Nanobody design against a leucine-rich repeat protein from uncultured Acetatifactor sp.

The site on this leucine-rich repeat domain-containing protein posed a mixed chemical problem. Its strands offered hydrophobic side chains to cover and backbone groups needing hydrogen-bond partners, with a basic N-terminal stretch and acidic residues nearby. All structures and binding changes described here were predicted by computation, not observed in experiments.

Target sequence: MRKRRRKNVSDISALSELSNLTILSLAGNNIHDISDLSGLKNLEVLDVTANAINDPFIEEKLEMLGFKVNYNAISDFSVVLELPNLQDIMWEGNPVEDMSPLETARENGVRINGL

Starting nanobody: QVQLQESGGGLVQAGGSLRLSCAASGNTYSIFRTGWYRQAPGKERELVASIFSFGRTNYADSVKGRFTISRDNAKNTVYLQMNSLKPEDTAVYYCAAVDPGPIFTYTPSDNEFDYWGQGTQVTVSS

Modelled complex:
């Protein structure tokens, strides 16, 4: 039986040292600062989608039951320009203030859902 | 809780084709990676192909160019198209899936899977 895990990660500083990662998913946590990921030079896929539940029917059901879905809330995506091997970014639902880092990454060949 | 059901196995002549299906049910929205393994009699189970939720695929060298893994999200189903089949492809084929925790990290050497199907027999006659 799988033990319940809290989706409540907010401090990702320990990940800065895992330079061999090629894929990292942090979807559906409580993260607002991803600048610590700048050292992940081998990273090819980054998923920081605000909500891990990607089904509007399930989201509606949770809202009807009075639950609030936890979200990443990342506003500054400038770190993506420091990731030389990045190929894919999943970012949807974050309160991005300046889209230009994501648009620049897309112009450089990074696949970005929703752009 | 994910349940995996394989189908599409059977007997085929060498050079022929089969398509395996892995239908997932339960909480399929958390599936991050699906793989096909095979195990021939007297041999260790080996990863044949895998696909991530974002579309990246990997193949064993022995099947590259002959096998194609694909995903139909509307049906919660992953397929393995097997062309140019050889007698050495004879095995039980298993579908497996990953249900990640709140942080998922990956390097190319990672082959951990959380859920497994019961398997489907593929037999390739010469």
């Amino acid at each position: 039986m799988r033990k319940r895990r809290r989706k409540n990660v907010s401090d990702i500083s320990a990940l800065s040292e895992l330079s061999n990662l090629t894929i990292l998913s942090l979807a559906g946590n409580n993260i607002h600062d991803i600048s610590d990921l700048s050292g992940l030079k081998n990273l090819e896929v980054l998923d920081v989608t605000a909500n891990a539940i990607n089904d509007p029917f399930i989201e509606e059901k949770l809202e009807m039951l009075g639950f609030k879905v936890n979200y990443n809330a990342i506003s500054d995506f400038s770190v993506v320009l420091e990731l030389p091997n990045l190929q894919d970014i999943m970012w949807e639902g974050n309160p991005v203030e300046d889209m230009s880092p994501l648009e620049t990454a897309r112009e450089n060949g990074v696949r970005i859902n929703g752009l | 809780q994910v349940q995996l059901q394989e189908s599409g196995g059977g007997l085929v002549q060498a050079g022929g084709s089969l398509r395996l299906s892995c239908a997932a049910s339960g909480n399929t929205y958390s599936i991050f990676r699906t793989g096909w393994y095979r195990q021939a009699p007297g041999k260790e189970r080996e990863l044949v192909a895998s696909i991530f939720s974002f579309g990246r695929t990997n193949y064993a060298d022995s099947v590259k160019g002959r096998f194609t893994i694909s995903r139909d999200n509307a049906k919660n189903t992953v397929y393995l198209q097997m062309n140019s089949l050889k007698p050495e492809d004879t095995a039980v084929y298993y579908c497996a899936a990953v249900d990640p925790g709140p942080i998922f990290t990956y390097t190319p050497s990672d082959n951990e899977f959380d859920y497994w199907g019961q398997g489907t027999q593929v037999t390739v006659s010469s």

Numbering runs sequentially along each chain, without an antibody scheme. At the start, the binder's CDR3 loop paired with the backbone of target Thr22, Ile23 and Ser25, while CDR2 lay over target Ile23, Val45 and Met90. A script made each round's swaps in the binder, working from the baseline, the best design up to that point.

Round 1. With asparagine in place of Tyr29 and tyrosine in place of Phe54, the design was predicted to underperform the baseline. Binder Tyr29 had no stable contact, whereas Phe54 had covered target Ile23, Val45 and Met90. The variant could not be placed reliably. A hydroxyl may have suited that greasy patch poorly, but the swaps were not separated.

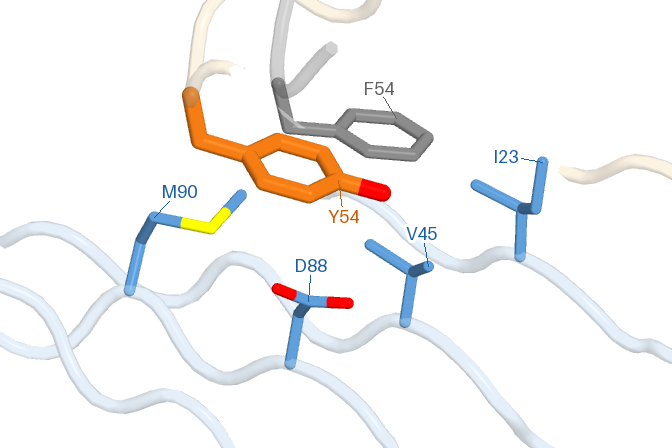
Tyrosine in place of Phe54 near target Ile23, Val45 and Met90, with the old side chain gray, the new one orange and target residues blue. These views use one predicted model apiece and draw its polar contacts as dashes; the text counts only contacts that most of the models share.

Round 2. Tryptophan in place of Tyr29 amounted to a roughly neutral swap for predicted binding. Neither ring at this CDR1 position engaged the target consistently, so the extra aromatic surface apparently went unused. The baseline kept tyrosine.

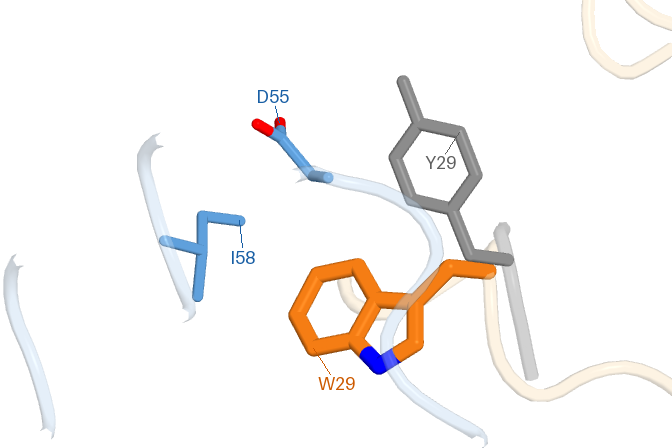
Tryptophan in place of Tyr29, with target Asp55 and Ile58.

Round 3. With valine in place of Ile103 and glutamine in place of Tyr106, the modelled hold was far looser than the baseline's. In CDR3, Ile103 had rested against target Val9 and Leu26, while Tyr106 had touched target Ile23 and made backbone hydrogen bonds to it and Thr22. No dependable pose emerged. Both swaps removed nonpolar surface, and either could have been responsible.

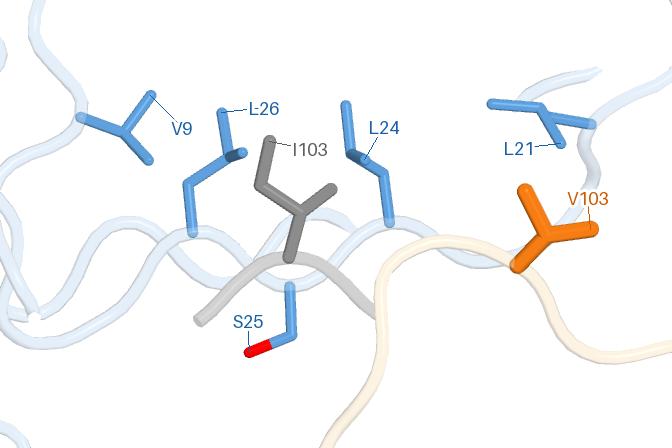
Valine in place of Ile103, overlaid on the earlier pose, near target Val9, Leu21 and Leu26.

Round 4. Under lysine in place of Phe52 and leucine in place of Phe54, the predicted interface became much weaker. Both CDR2 rings had contacted target Ile23, and the variant's position was uncertain. Putting a charge beside a hydrophobic patch while shrinking its cover was a plausible, though unseparated, cause.

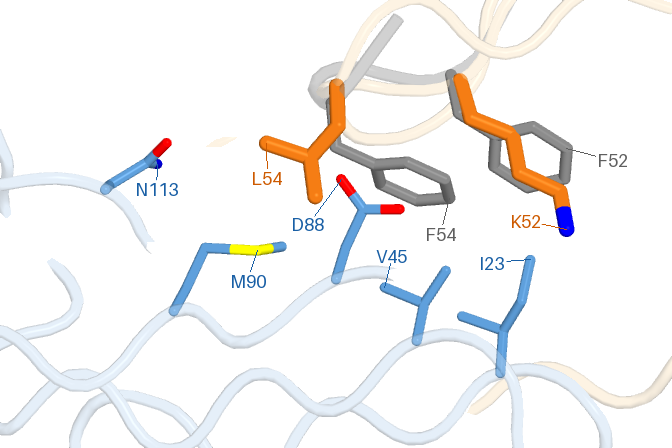
Lysine in place of Phe52 and leucine in place of Phe54, overlaid on the earlier pose, near target Ile23, Val45 and Met90.

Round 5. The computed verdict on leucine in place of Phe104 was reduced binding. Binder Phe104 had leaned on target Ile23 and paired its backbone with target Ser25. Leucine retained the backbone groups yet gave no trustworthy pose, suggesting that the broad ring helped seat CDR3.

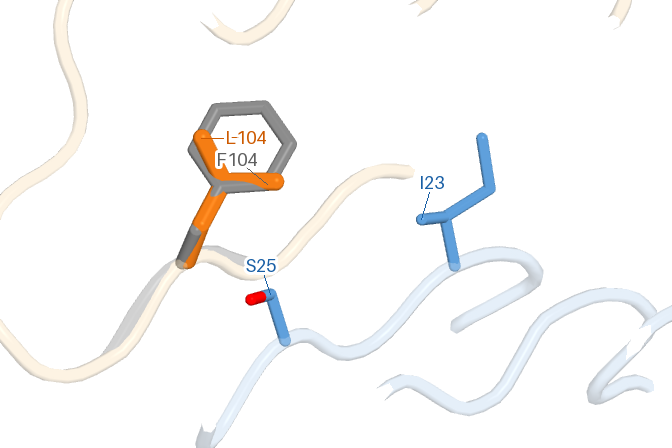
Leucine in place of Phe104, beside target Ile23 and Ser25.

Round 6. The model estimated that glutamate in place of Thr28, together with proline in place of Ser30, boosted binding, and this became the baseline. Neither CDR1 position held a lasting target contact before or after. Binder Phe32 even lost target Ile23, and binder Pro102 lost target Arg5, so contacts did not explain the gain. Proline may have stiffened the loop, or glutamate may have complemented the target's basic stretch from a distance.

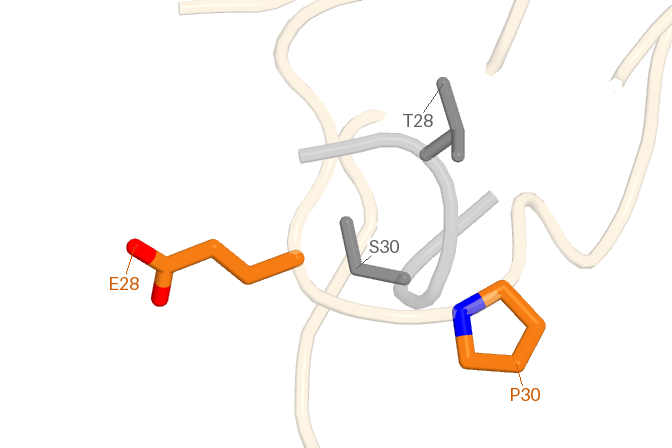
Glutamate in place of Thr28 and proline in place of Ser30, with the old binder overlaid on the new pose and no target residue close enough to draw.

Round 7. With tyrosine in place of Phe32 and isoleucine in place of Asp99, the design was predicted to fall short of the baseline. Either ring at binder position 32 met target Ser25, and neither residue at 99 had a regular partner. The contacts left the decline unexplained.

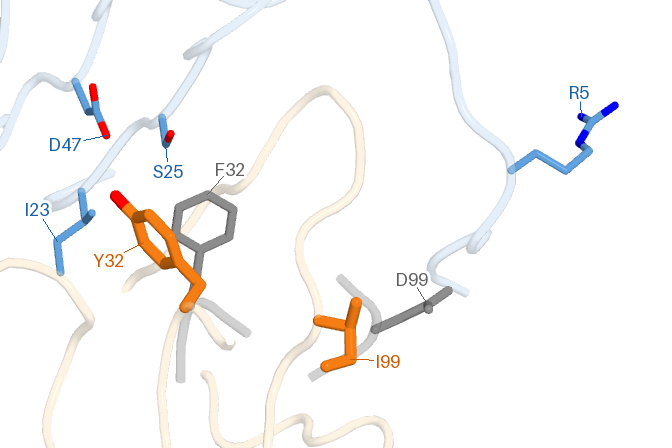
Tyrosine in place of Phe32 and isoleucine in place of Asp99, with target Arg5, Ile23, Ser25 and Asp47.

Round 8. Isoleucine in place of Thr105 with aspartate in place of Pro108 was a large downgrade to predicted binding. Binder Ile105 kept target Leu21 and added Met1. Binder Asp108 replaced proline's packing on target Thr22 with a hydrogen bond, but brought its negative charge near target Glu44. This round alone could not assign the loss to either swap.

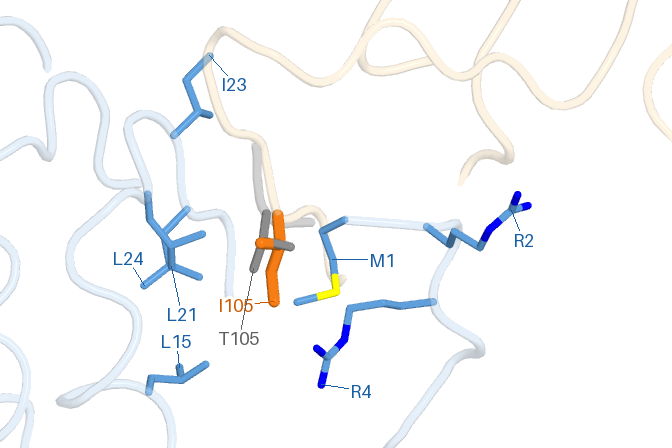
Isoleucine in place of Thr105, near target Met1, Leu21 and Ile23.

Round 9. Judged against the baseline, leucine in place of Pro102 gave a far looser modelled hold. The binder's backbone hydrogen bond to target Asn29 disappeared, and leucine only grazed target Lys3 and Ser25. Proline's ring restricts the backbone, so it may have held CDR3 in a shape that fitted.

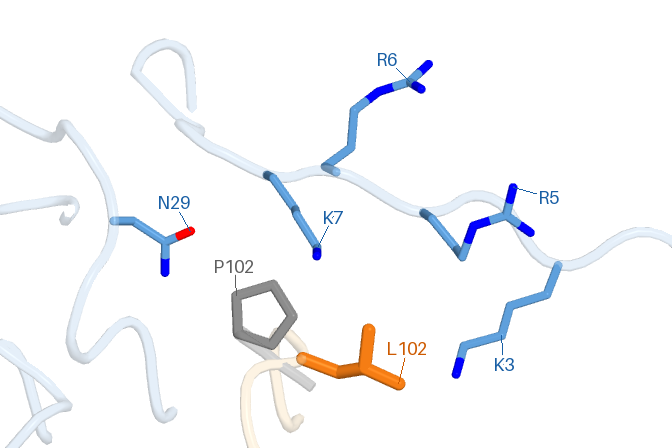
Leucine in place of Pro102, with target Lys3, Arg6 and Asn29.

Round 10. Under valine in place of Pro108 and leucine in place of Phe113, the computed interface weakened sharply. Binder Pro108 had touched target Thr22, Phe113 had no persistent target contact, and the variant's placement was unreliable. Phe113 might have supported CDR3 from within, but neither swap was isolated.

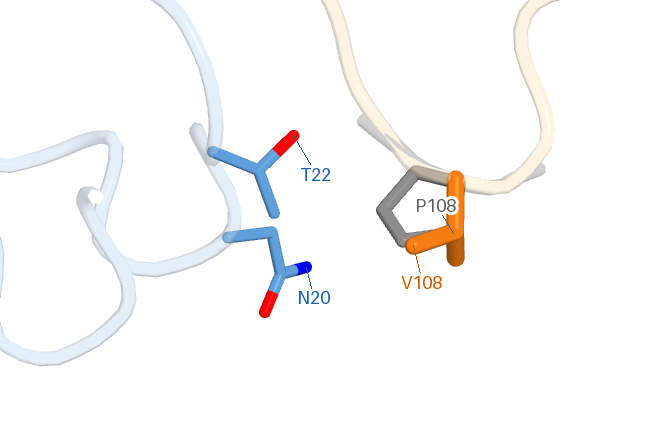
Valine in place of Pro108, beside target Asn20 and Thr22.

Round 11. For tryptophan in place of Tyr29 with methionine in place of Phe32, the predicted verdict was improved binding, and both entered the baseline. Binder Tyr29 had by then been brushing target Lys7; tryptophan instead settled against target Gly28, where the lack of a side chain can let a ring approach. Binder Met32 only skimmed target Ser25, and binder Asp99 gained a salt bridge to target Arg6. Since tryptophan was neutral in round 2, it may have needed methionine, the round 6 swaps or both, or methionine may have supplied the gain itself.

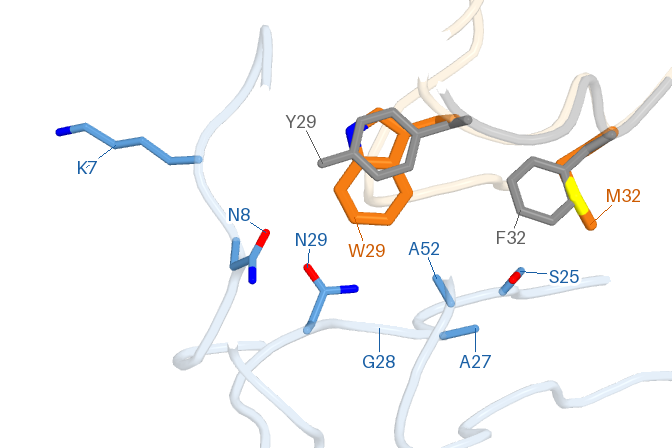
Tryptophan in place of Tyr29 and methionine in place of Phe32, with target Lys7, Ser25 and Gly28.

Round 12. The model estimated that aspartate in place of Pro108 left binding about the same, and proline stayed. As in round 8, aspartate hydrogen-bonded to target Thr22 while sitting near the like charge of target Glu44, effects that may have cancelled. This cast suspicion on binder Ile105 for that earlier loss, although the baseline had since changed.

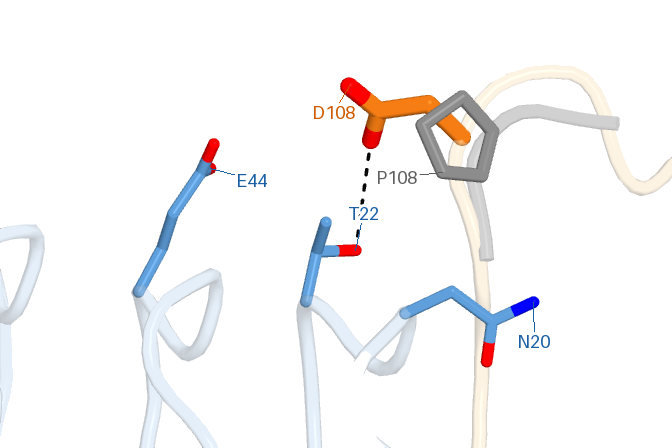
Aspartate in place of Pro108, with target Asn20, Thr22 and Glu44.

Round 13. With threonine in place of Asn111, the design was predicted to outperform the baseline, which it replaced. Neither residue made a sustained target contact, so the interface offered no direct explanation. The branched side chain may have steadied CDR3.

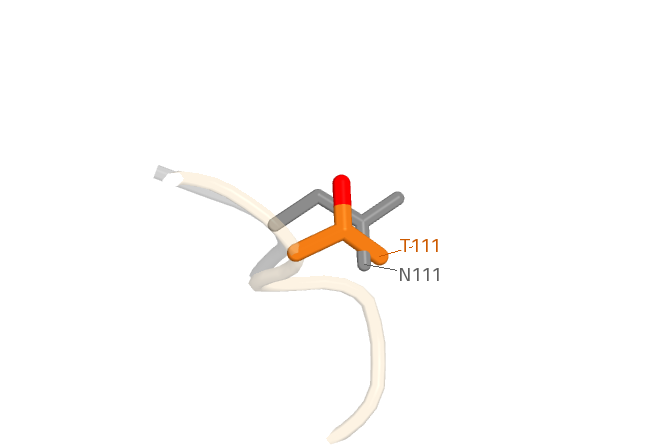
Threonine in place of Asn111, with no target residue close enough to draw.

Round 14. Aspartate in place of Pro102 with phenylalanine in place of Tyr106 counted as a steep downgrade in modelled binding. Binder Asp102 kept proline's contacts with target Arg6, Val9 and Asn29 and added Lys7, while Phe106 preserved tyrosine's contacts. However, binder Pro100 lost its backbone hydrogen bond to target Arg6, and binder Trp29 traded target Asn8 and Gly28 for Arg6 and Ile53. Those shifts fitted a loss of proline's restraint, though a cost from the missing hydroxyl remained possible.

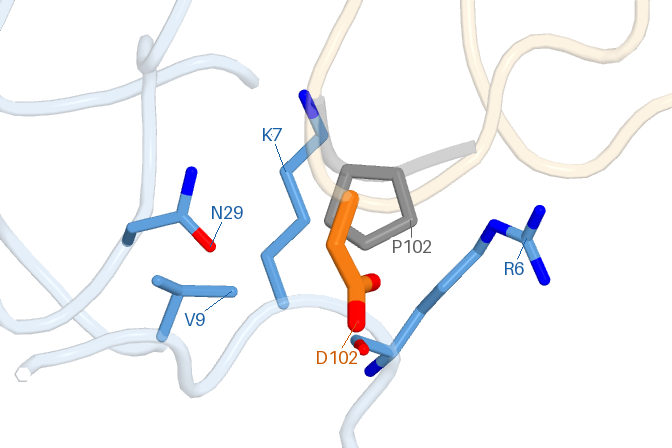
Aspartate in place of Pro102, with target Arg6, Lys7, Val9 and Asn29.

Round 15. With lysine in place of Ile103 and methionine in place of Tyr106, the predicted grip was much looser than the baseline's. No convincing pose was found. The pair put a charge where isoleucine had met target Val9 and Leu26, and removed the ring beside target Ile23. As in round 3, either change could have done the damage.

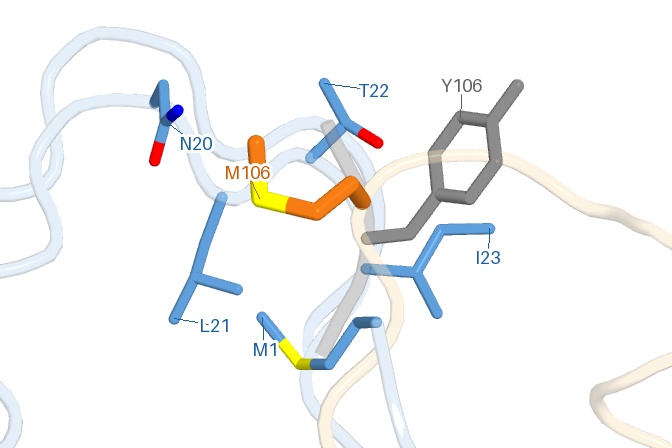
Methionine in place of Tyr106, near target Leu21, Thr22 and Ile23.

Round 16. Under alanine in place of Pro102, the modelled interface became weaker. Alanine kept the backbone hydrogen bond to target Asn29 but lost the packing on target Arg6 and Val9. Binder Asp99 and Pro100 also let go of target Arg6, and binder Trp29 of target Asn8. Proline again appeared to organize contacts beyond its own.

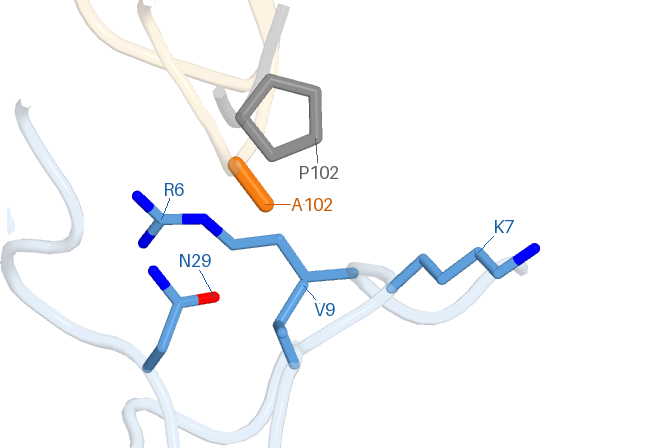
Alanine in place of Pro102, with target Arg6, Val9 and Asn29.

Round 17. The computed verdict on glycine in place of Arg56 with tryptophan in place of Tyr106 was essentially unchanged binding, so the baseline stood. Glycine gave up salt bridges to target Glu44 and Asp88 and a hydrogen bond to target Gln87. Tryptophan retained tyrosine's contacts with target Thr22 and Ile23. Either the arginine's bonds were worth little, as is common near solvent, or the larger ring compensated.

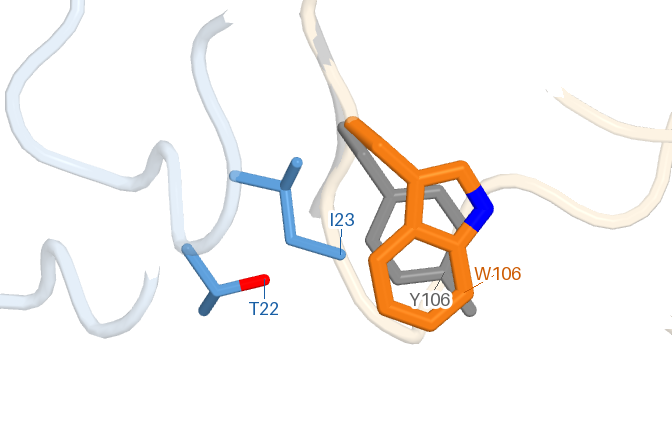
Tryptophan in place of Tyr106, beside target Thr22 and Ile23.

The best design came from round 13 and carried Glu28, Trp29, Pro30, Met32 and Thr111. It had a confidently modelled interface and was predicted to bind far better than the starting nanobody.

Final sequence: QVQLQESGGGLVQAGGSLRLSCAASGNEWPIMRTGWYRQAPGKERELVASIFSFGRTNYADSVKGRFTISRDNAKNTVYLQMNSLKPEDTAVYYCAAVDPGPIFTYTPSDTEFDYWGQGTQVTVSS

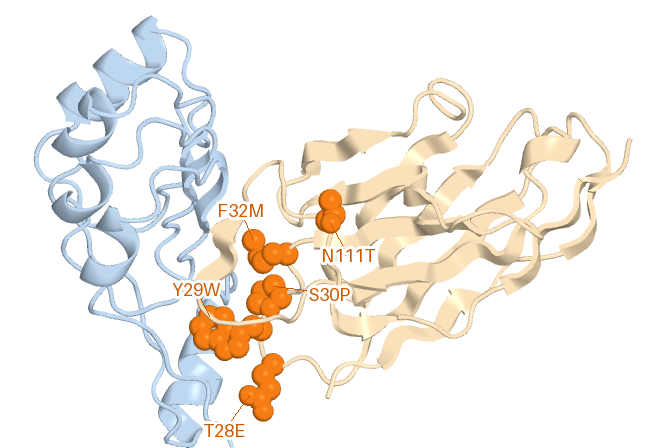
The whole final complex, with the target pale blue, the binder pale orange and side chains that differ from the start as orange spheres.

The predictions favored a binder whose CDR3 paired with the backbone of target Thr22, Ile23 and Ser25. Single swaps gave the clearest preferences: proline at binder 102, phenylalanine over leucine at 104, and threonine over asparagine at 111. Paired swaps gave weaker support for phenylalanines at binder 52 and 54 over the hydrophobic patch around target Ile23, isoleucine at 103 against target Val9 and Leu26, threonine at 105, and an aromatic ring at 106. In CDR1, Glu28 with Pro30 and Trp29 with Met32 were favored as pairs, with Trp29 lying against target Asn8 and Gly28.

Binder Asp99 supplied a partner for target Arg6, though its separate value was untested. Position 108 tolerated aspartate, and Arg56 could be given up when accompanied by Trp106. The predictions argued against replacing Pro102 and, less directly, against shrinking the hydrophobic side chains at binder 54, 103 and 106 or putting lysine at 52 or 103.